# A nanobody interface on a bacterial SCP2 domain

An isoleucine near the end of a helix marks this site on a bacterial SCP2 domain-containing protein. Its branched, nonpolar side chain sits among leucines and a phenylalanine, just ahead of a pair of glycines. All structures and effects on binding described here come from a prediction model, and none has been measured.

Target sequence: MTPDVIDTLITELGKSFKKGVFSAQATFYFQMGSHGATATVDGESSAFERGKTVESPDCTCQTSEEMFRKIWFEGYRPGLLDFIGGKIKTNNPLMLQQFLQAFGK

Starting nanobody: QVQLQESGGGTVQPGGSLKLSCSAAPEYISSIFFMGWFRQAPGQEREFVAGIIWDSGKTYYADSVKGRFTISRDNAMNAVYLQMNSVKAEDTAVYYCAALLKENRYNPGFEKLYWGQGTQVTVSS

A model of the two together, with the target as the first chain:
């Protein structure tokens, strides 16, 4: 068994989503090394799809697969240095933090 | 931009000490949120070394330099200093001063940094 990062993430999303963190629909595109995934969330639900399935996501995030695994599976909380050091690239750091909050991270 | 001027680079023996300086032009005295140092060894990507949040004085260090390097600031001179002690061969690199302005404190990113020209530090026995 060697589930890829996307398959594992989809499993975790179904377990962790906190209702009410988002008040309206928001879309996210995550690029994790060679993998890409789109998340769509609102106040009640979340959905996660492989690849870029939304033309203009509200938030984009680019990390290495290893950085993403650290955040989601190892309890690493990203900080200022991850952004200014280039390990996490995003057009909306505040929305990214809200996404993490919605999934208990 | 922000004009950053670095100084203090040179050759130092393993175990020795060296102090790097970087200043921003005076018109940016009130605009700086973060100032610090990155380094780039041949064949490597530029990596974070040490930095300081201007208003709070909070410091950050890469694990590889923690306990050996000390960052400090001079608010009046709009400057930061990197005291490098117990230097090792792996510290050999071009050291770049970097600054992030207050306008980007809520939207930080590597591409938002302003850079100095770099100063060479060579650790040789």
């Amino acid at each position: 068994m060697t589930p890829d990062v996307i398959d594992t993430l989809i499993t975790e999303l179904g377990k962790s989503f906190k209702k009410g963190v988002f008040s309206a629909q928001a879309t996210f595109y995550f690029q994790m090394g060679s993998h890409g995934a789109t998340a769509t969330v609102d106040g009640e639900s979340s959905a996660f799809e492989r690849g870029k399935t939304v033309e203009s996501p509200d938030c984009t995030c680019q990390t290495s697969e290893e950085m993403f695994r650290k955040i989601w599976f190892e309890g690493y909380r990203p900080g200022l240095l991850d952004f200014i050091g280039g390990k996490i690239k995003t057009n909306n750091p505040l929305m990214l933090q809200q996404f993490l909050q919605a999934f208990g991270k | 931009q922000v004009q950053l001027q670095e100084s203090g680079g040179g050759t130092v023996q393993p175990g020795g000490s060296l102090k790097l300086s970087c200043s921003a032009a005076p018109e940016y005295i009130s605009s700086i949120f973060f100032m610090g140092w990155f380094r780039q060894a041949p064949g490597q990507e530029r990596e974070f070394v040490a930095g300081i949040i201007w208003d709070s004085g909070k410091t950050y260090y890469a694990d590889s330099v923690k306990g050996r390097f000390t960052i400090s600031r001079d608010n009046a001179m709009n400057a930061v200093y990197l005291q490098m002690n117990s230097v090792k061969a792996e510290d050999t690199a071009v050291y770049y001063c970097a600054a992030l302005l207050k306008e980007n404190r809520y939207n930080p990113g590597f591409e938002k940094l302003y850079w100095g020209q770099g100063t060479q530090v060579t650790v040789s026995s």

Numbering runs sequentially along each chain, without an antibody scheme. In the starting complex, the isoleucine, the target's Ile84, meets the binder's Phe34, Phe110 and Leu113. Binder Phe33 covers target Leu80, binder Phe48 and Tyr60 cover Leu81, and binder Phe38 lies against Gly85. The binder's CDR3 loop also reaches the target's Phe83 and Pro93. Each trial applies swaps to the baseline, the best binder so far.

## The helix around Ile84

The first trial is F33L + K112R + L113H. The binder's Phe33 rests on target Leu80 and its Leu113 on Ile84, while Lys112 has no steady partner. These swaps are predicted to weaken binding, and the model no longer places the nanobody reliably. A smaller side chain at 33 or a more polar one at 113 could spoil nonpolar packing, but their effects cannot be separated.

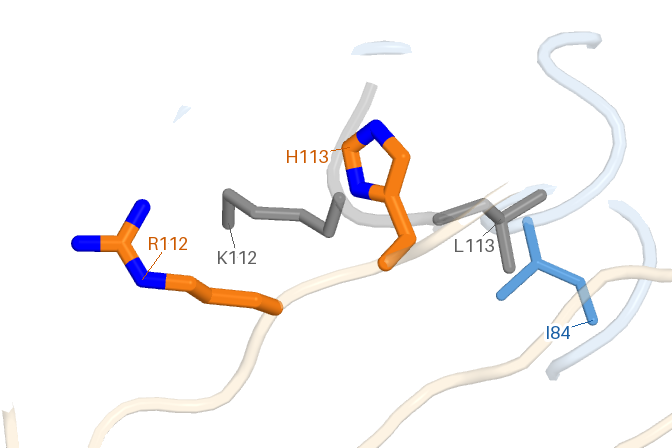
L113H and K112R, overlaid on the earlier pose near target Ile84, with old side chains gray, new ones orange and target residues blue. Each close-up shows one of several predicted models, with close polar atoms joined by dashes; a bond that most other predictions lack is treated as absent in the text.

F110R replaces a CDR3 ring that lies against the target's Ile84, Gly85 and Gly86, at a position whose backbone hydrogen-bonds to that of Phe83. The variant seems to bind less strongly in the prediction, and no dependable pose emerges. Flexible, charged arginine is probably a poor substitute for a flat ring over glycines.

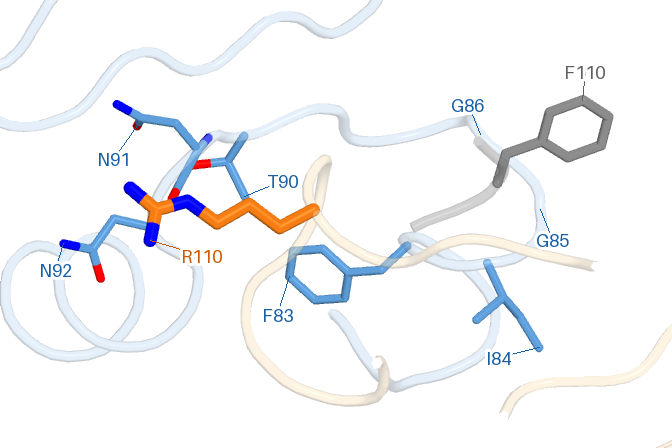
F110R, overlaid on the earlier pose beside target Phe83 to Gly86 and Thr90 to Asn92.

## CDR3 between Phe83 and Pro93

In N107Y + G109V + F110Y, the outgoing Asn107 touches target Pro93, Gly109 grazes Phe83 and Ile84, and Phe110 covers the helix end. Per the model, the combination probably raises affinity, and it becomes the baseline. The binder's Tyr107 spreads over Pro93, Leu94 and Gln97, hydrogen-bonding to the last. Val109 fills in against Phe83 and Pro93, and Tyr110 keeps its predecessor's contacts while reaching Lys89. Broader packing plausibly explains the gain, though no single swap can claim it.

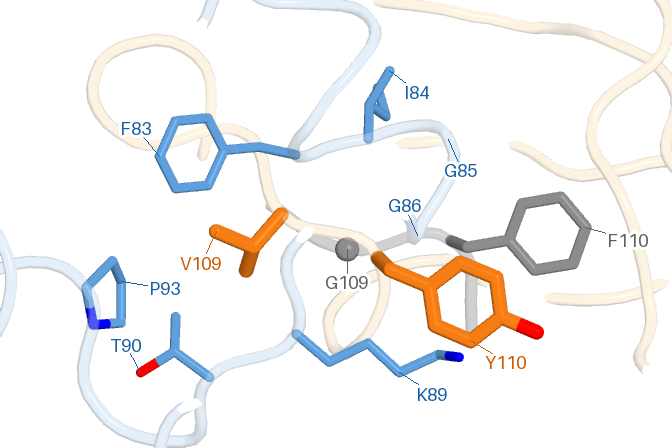
F110Y and G109V among target Phe83 to Gly86, Lys89, Thr90 and Pro93.

I53L + Y107R + L113V changes that new tyrosine, along with the binder's Ile53, now on target Leu80, and Leu113, now only brushing Ile84. Together they greatly weaken predicted binding, leaving the pose uncertain. Losing the ring over Pro93 and Leu94 is one likely cause, although either reshaped aliphatic side chain could contribute.

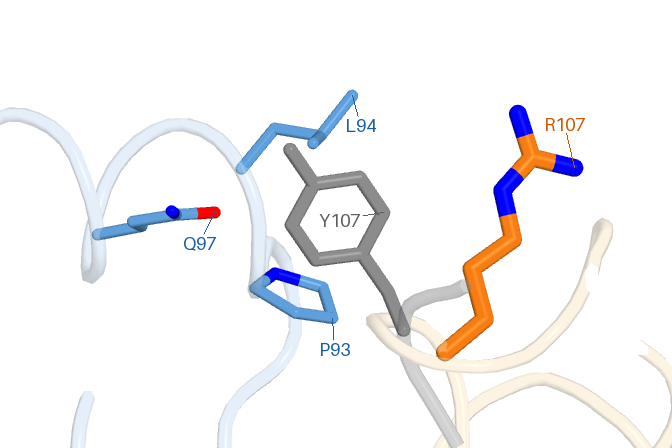
Y107R beside target Pro93, Leu94 and Gln97.

V109S + K112Y replaces the valine lying on target Phe83 and Pro93 and a lysine with no lasting contact. This variant appears to bind more strongly in the model, and both swaps are carried forward. The binder's Ser109 hydrogen-bonds to the backbone of target Thr90 and still touches Pro93, which Tyr112 now also covers. Binder Glu111 shifts toward Asn91, giving up Lys89 and its own bond to Thr90. The serine's hydroxyl and the added ring against proline may both help.

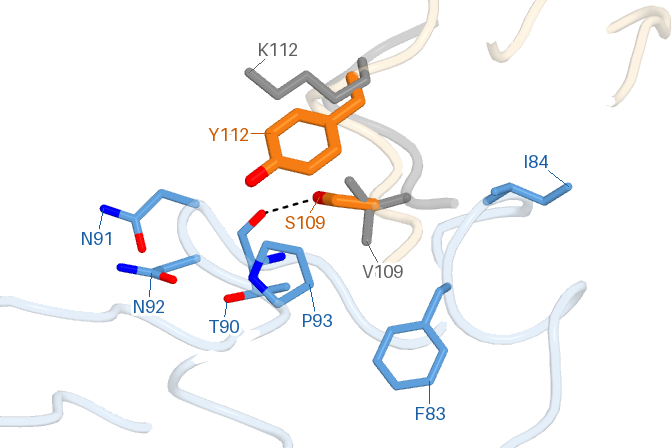
V109S and K112Y near target Phe83, Ile84 and Thr90 to Pro93.

Y110R alters the binder residue that now lies along target Gly85, Gly86 and Lys89 and pairs with the Phe83 backbone. According to the model, affinity probably falls sharply. Arg110 keeps that pairing, touches Ile84 and adds a hydrogen bond to the Gly85 backbone, but leaves Gly86 and Lys89. The binder's Ser109 also loses Thr90 and Pro93. The extra bond evidently does not make up for a lost ring and a disturbed neighbour.

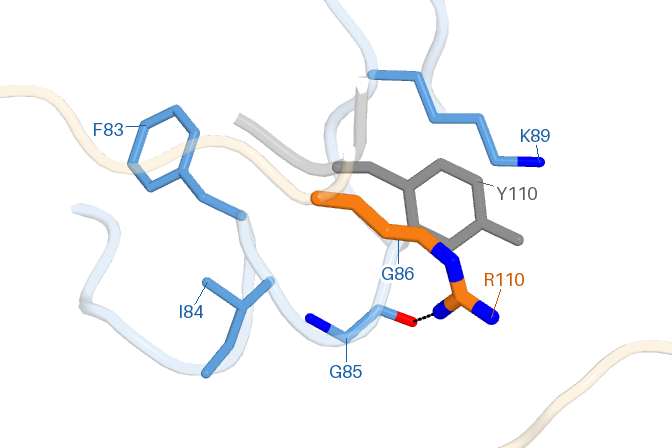
Y110R with target Phe83 to Gly86 and Lys89.

## The edges of the nonpolar patch

Y107F + Y110F + L113R removes the hydroxyls from the tyrosines facing target Pro93 and the glycines, and replaces the leucine on Ile84. The swaps are computed to weaken binding greatly, and no clear placement remains. Phenylalanine at 110 supported a pose in the starting design, so suspicion falls more on the charge beside Ile84, without clearing the other changes.

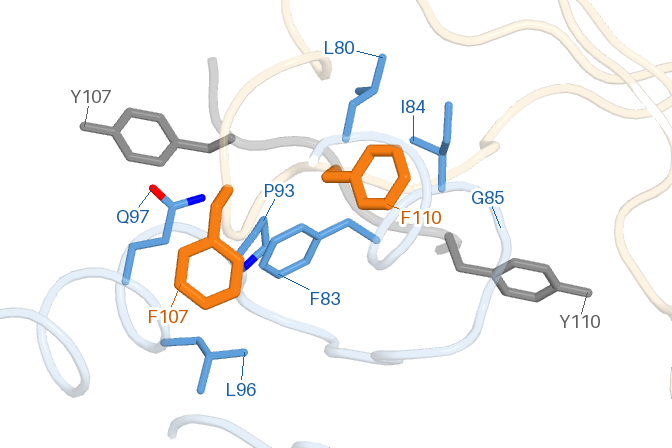
Y107F and Y110F, overlaid on the earlier pose near target Leu80, Phe83 to Gly85, Pro93, Leu96 and Gln97.

L113F changes only the binder's leucine against target Ile84. The variant looks far weaker in predicted binding, with no settled pose. Since phenylalanine is also nonpolar, shape seems to matter here: a rigid ring may not fit where leucine does.

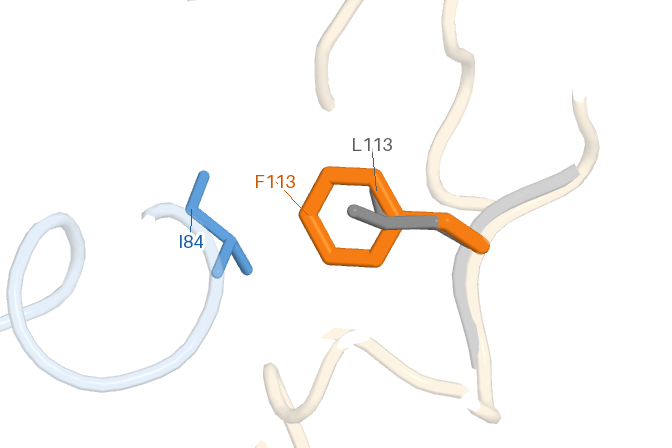
L113F, overlaid on the earlier pose next to target Ile84.

I53Y + L113Q pairs a swap at the same leucine with one at the CDR2 isoleucine, which at this stage just grazes target Leu80. The model suggests much lower affinity and cannot position the binder with confidence. Tyrosine may crowd the helix, or glutamine's polar amide may be an unsuitable partner for Ile84.

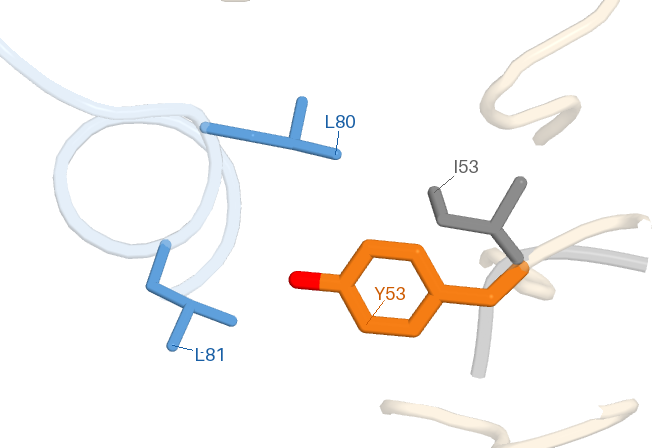
I53Y near target Leu80 and Leu81.

Y60V + Y110D + Y112E replaces the binder's tyrosines on target Leu81, on the glycines and Lys89, and on Pro93. Predicted binding weakens drastically, and the docking becomes unreliable. Much aromatic surface disappears at once, and the carboxylates would probably be costly to bury, even with a target lysine nearby.

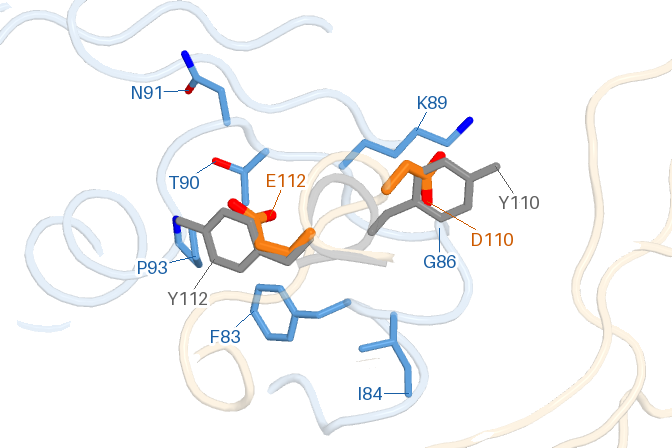
Y110D and Y112E, overlaid on the earlier pose near target Phe83, Ile84, Gly86, Lys89 to Asn91 and Pro93.

## The Lys89 loop and the Pro93 helix

E111Y replaces a binder glutamate that rests against target Thr90 and Asn91. It seems, from the model, that this variant binds more strongly, and it becomes the baseline. Tyr111 lies on Lys89 and Thr90. A ring can pack along a lysine's hydrocarbon stem, which may be worth more here than a negative charge that formed no evident salt bridge.

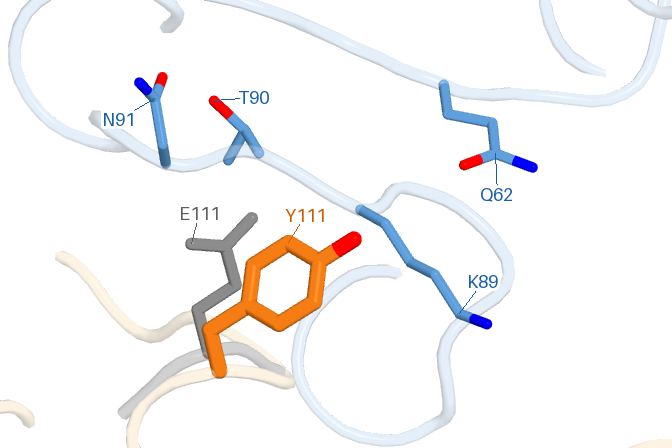
E111Y beside target Gln62, Lys89, Thr90 and Asn91.

Y107N + Y110L + Y112R removes the rings on target Pro93, Leu94 and Gln97, on Gly86 and Lys89, and on Pro93 again, respectively. Per the model, affinity probably drops steeply. The nanobody adopts a different pose, with Leu110 on target Phe83, Asn107 against target Arg77, and Arg112 close to that same positive charge. The rings probably helped hold the original orientation, and the alternative brings like charges together.

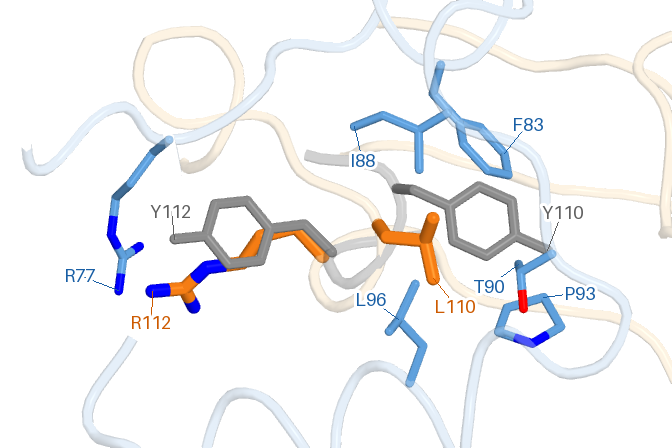
Y110L and Y112R, with the old binder overlaid on the new pose, near target Arg77, Phe83, Ile88, Thr90, Pro93 and Leu96.

P108Q replaces the CDR3 proline nestled against the target's Leu80 and Phe83. This swap alone is predicted to weaken binding severely, and the pose is no longer well defined. Proline offers a compact nonpolar surface and restrains the loop, and glutamine would likely do neither.

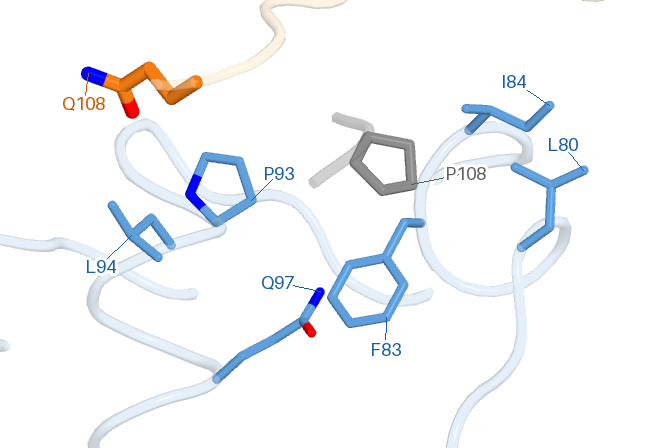
P108Q, overlaid on the earlier pose among target Leu80, Phe83, Ile84, Pro93, Leu94 and Gln97.

Y107N + Y112R again removes the tyrosines that share target Pro93, this time leaving binder Tyr110 intact. The variant appears to bind far less strongly in the model, which finds no convincing arrangement. The pair is thus damaging even without Y110L, suggesting that this loop depends on aromatic cover around Pro93.

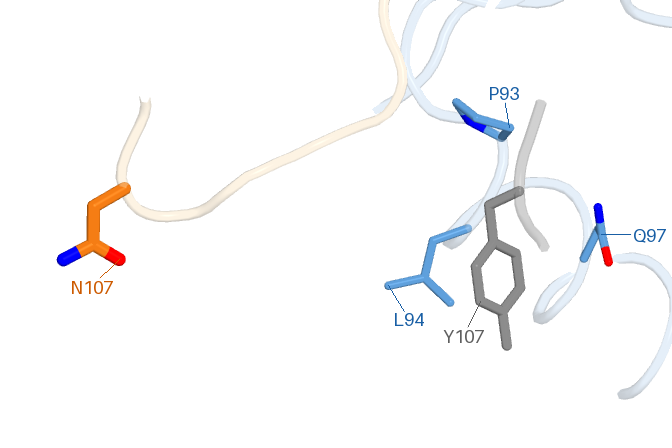
Y107N, overlaid on the earlier pose beside target Pro93, Leu94 and Gln97.

## Contacts across the two helices

F34L + S109D + L113H changes the binder's Phe34 and Leu113, both on target Ile84, and the serine bonded to the Thr90 backbone. Computed affinity is probably much lower, and the binder's position is unresolved. Aspartate cannot normally donate a hydrogen bond as serine does, and the other swaps may loosen the packing around Ile84.

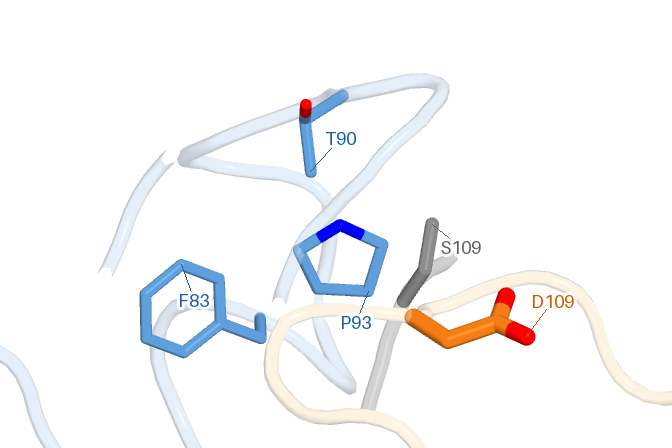
S109D near target Phe83, Thr90 and Pro93.

F33R + I53V + L113V alters the binder's ring on target Leu80, its slight Ile53 contact with the same residue, and its leucine on Ile84. The set greatly weakens predicted binding and yields no trustworthy pose. A charge facing Leu80 and shorter side chains elsewhere could each leave the helix poorly covered.

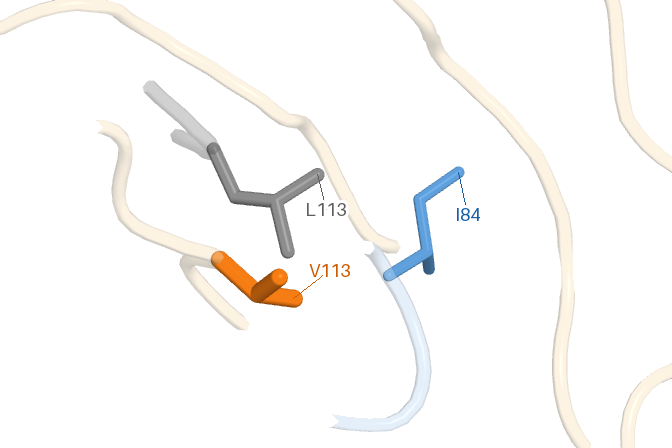
L113V next to target Ile84.

Y112W enlarges the binder's ring against target Pro93. The variant seems to bind about as strongly in the prediction, so the baseline keeps its tyrosine. Trp112 retains Pro93 and reaches Asn91, while binder Phe48 gains Gly85 and Pro108 gains Ile84. Either ring apparently serves, and the contacts do not explain why the additions bring no clear gain.

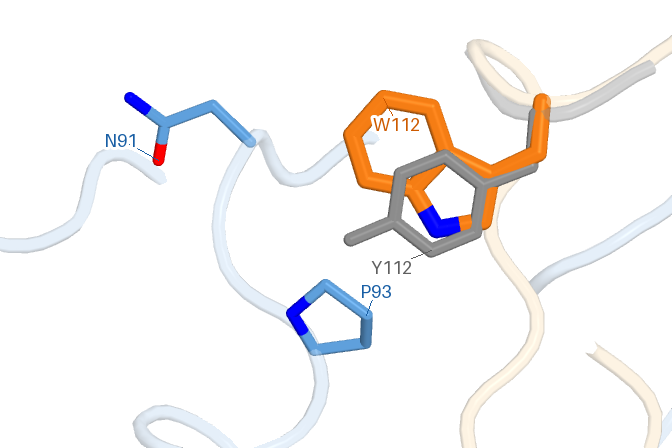
Y112W beside target Asn91 and Pro93.

## What the site favors

The best design is the baseline established by E111Y. It differs from the start by N107Y + G109S + F110Y + E111Y + K112Y, has a confidently modelled interface, and is predicted to bind far better.

Final nanobody: QVQLQESGGGTVQPGGSLKLSCSAAPEYISSIFFMGWFRQAPGQEREFVAGIIWDSGKTYYADSVKGRFTISRDNAMNAVYLQMNSVKAEDTAVYYCAALLKENRYYPSYYYLYWGQGTQVTVSS

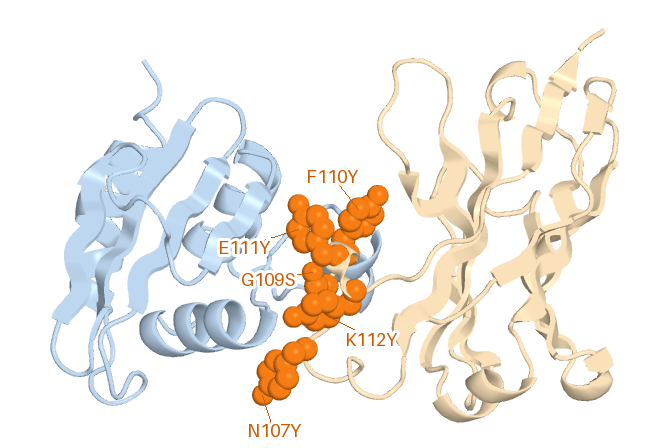
The final complex, with the target pale blue, the binder pale orange and side chains that differ from the start as orange spheres.

The predictions favor nonpolar cover for the target's Leu80, Leu81, Phe83 and Ile84, supplied by the binder's Phe33, Phe34, Phe48, Tyr60, Leu100, Pro108 and Leu113, with Phe38 against Gly85. Single swaps support proline at 108 and leucine at 113, and every variant that alters Leu113 fares worse.

Along CDR3, the model prefers an aromatic ring at 110, over the glycine turn and with its backbone paired to target Phe83, and tyrosine at 111, against Lys89 and Thr90. Around target Pro93 it favors tyrosine at 107, a small hydrogen-bond donor at 109 for the Thr90 backbone, and tyrosine or tryptophan at 112, though the gains at these positions come from combined swaps. The changes to avoid, on these predictions, are arginine at 110, glutamine at 108, phenylalanine at 113 and, more broadly, trading the loop's rings for charged or small polar side chains.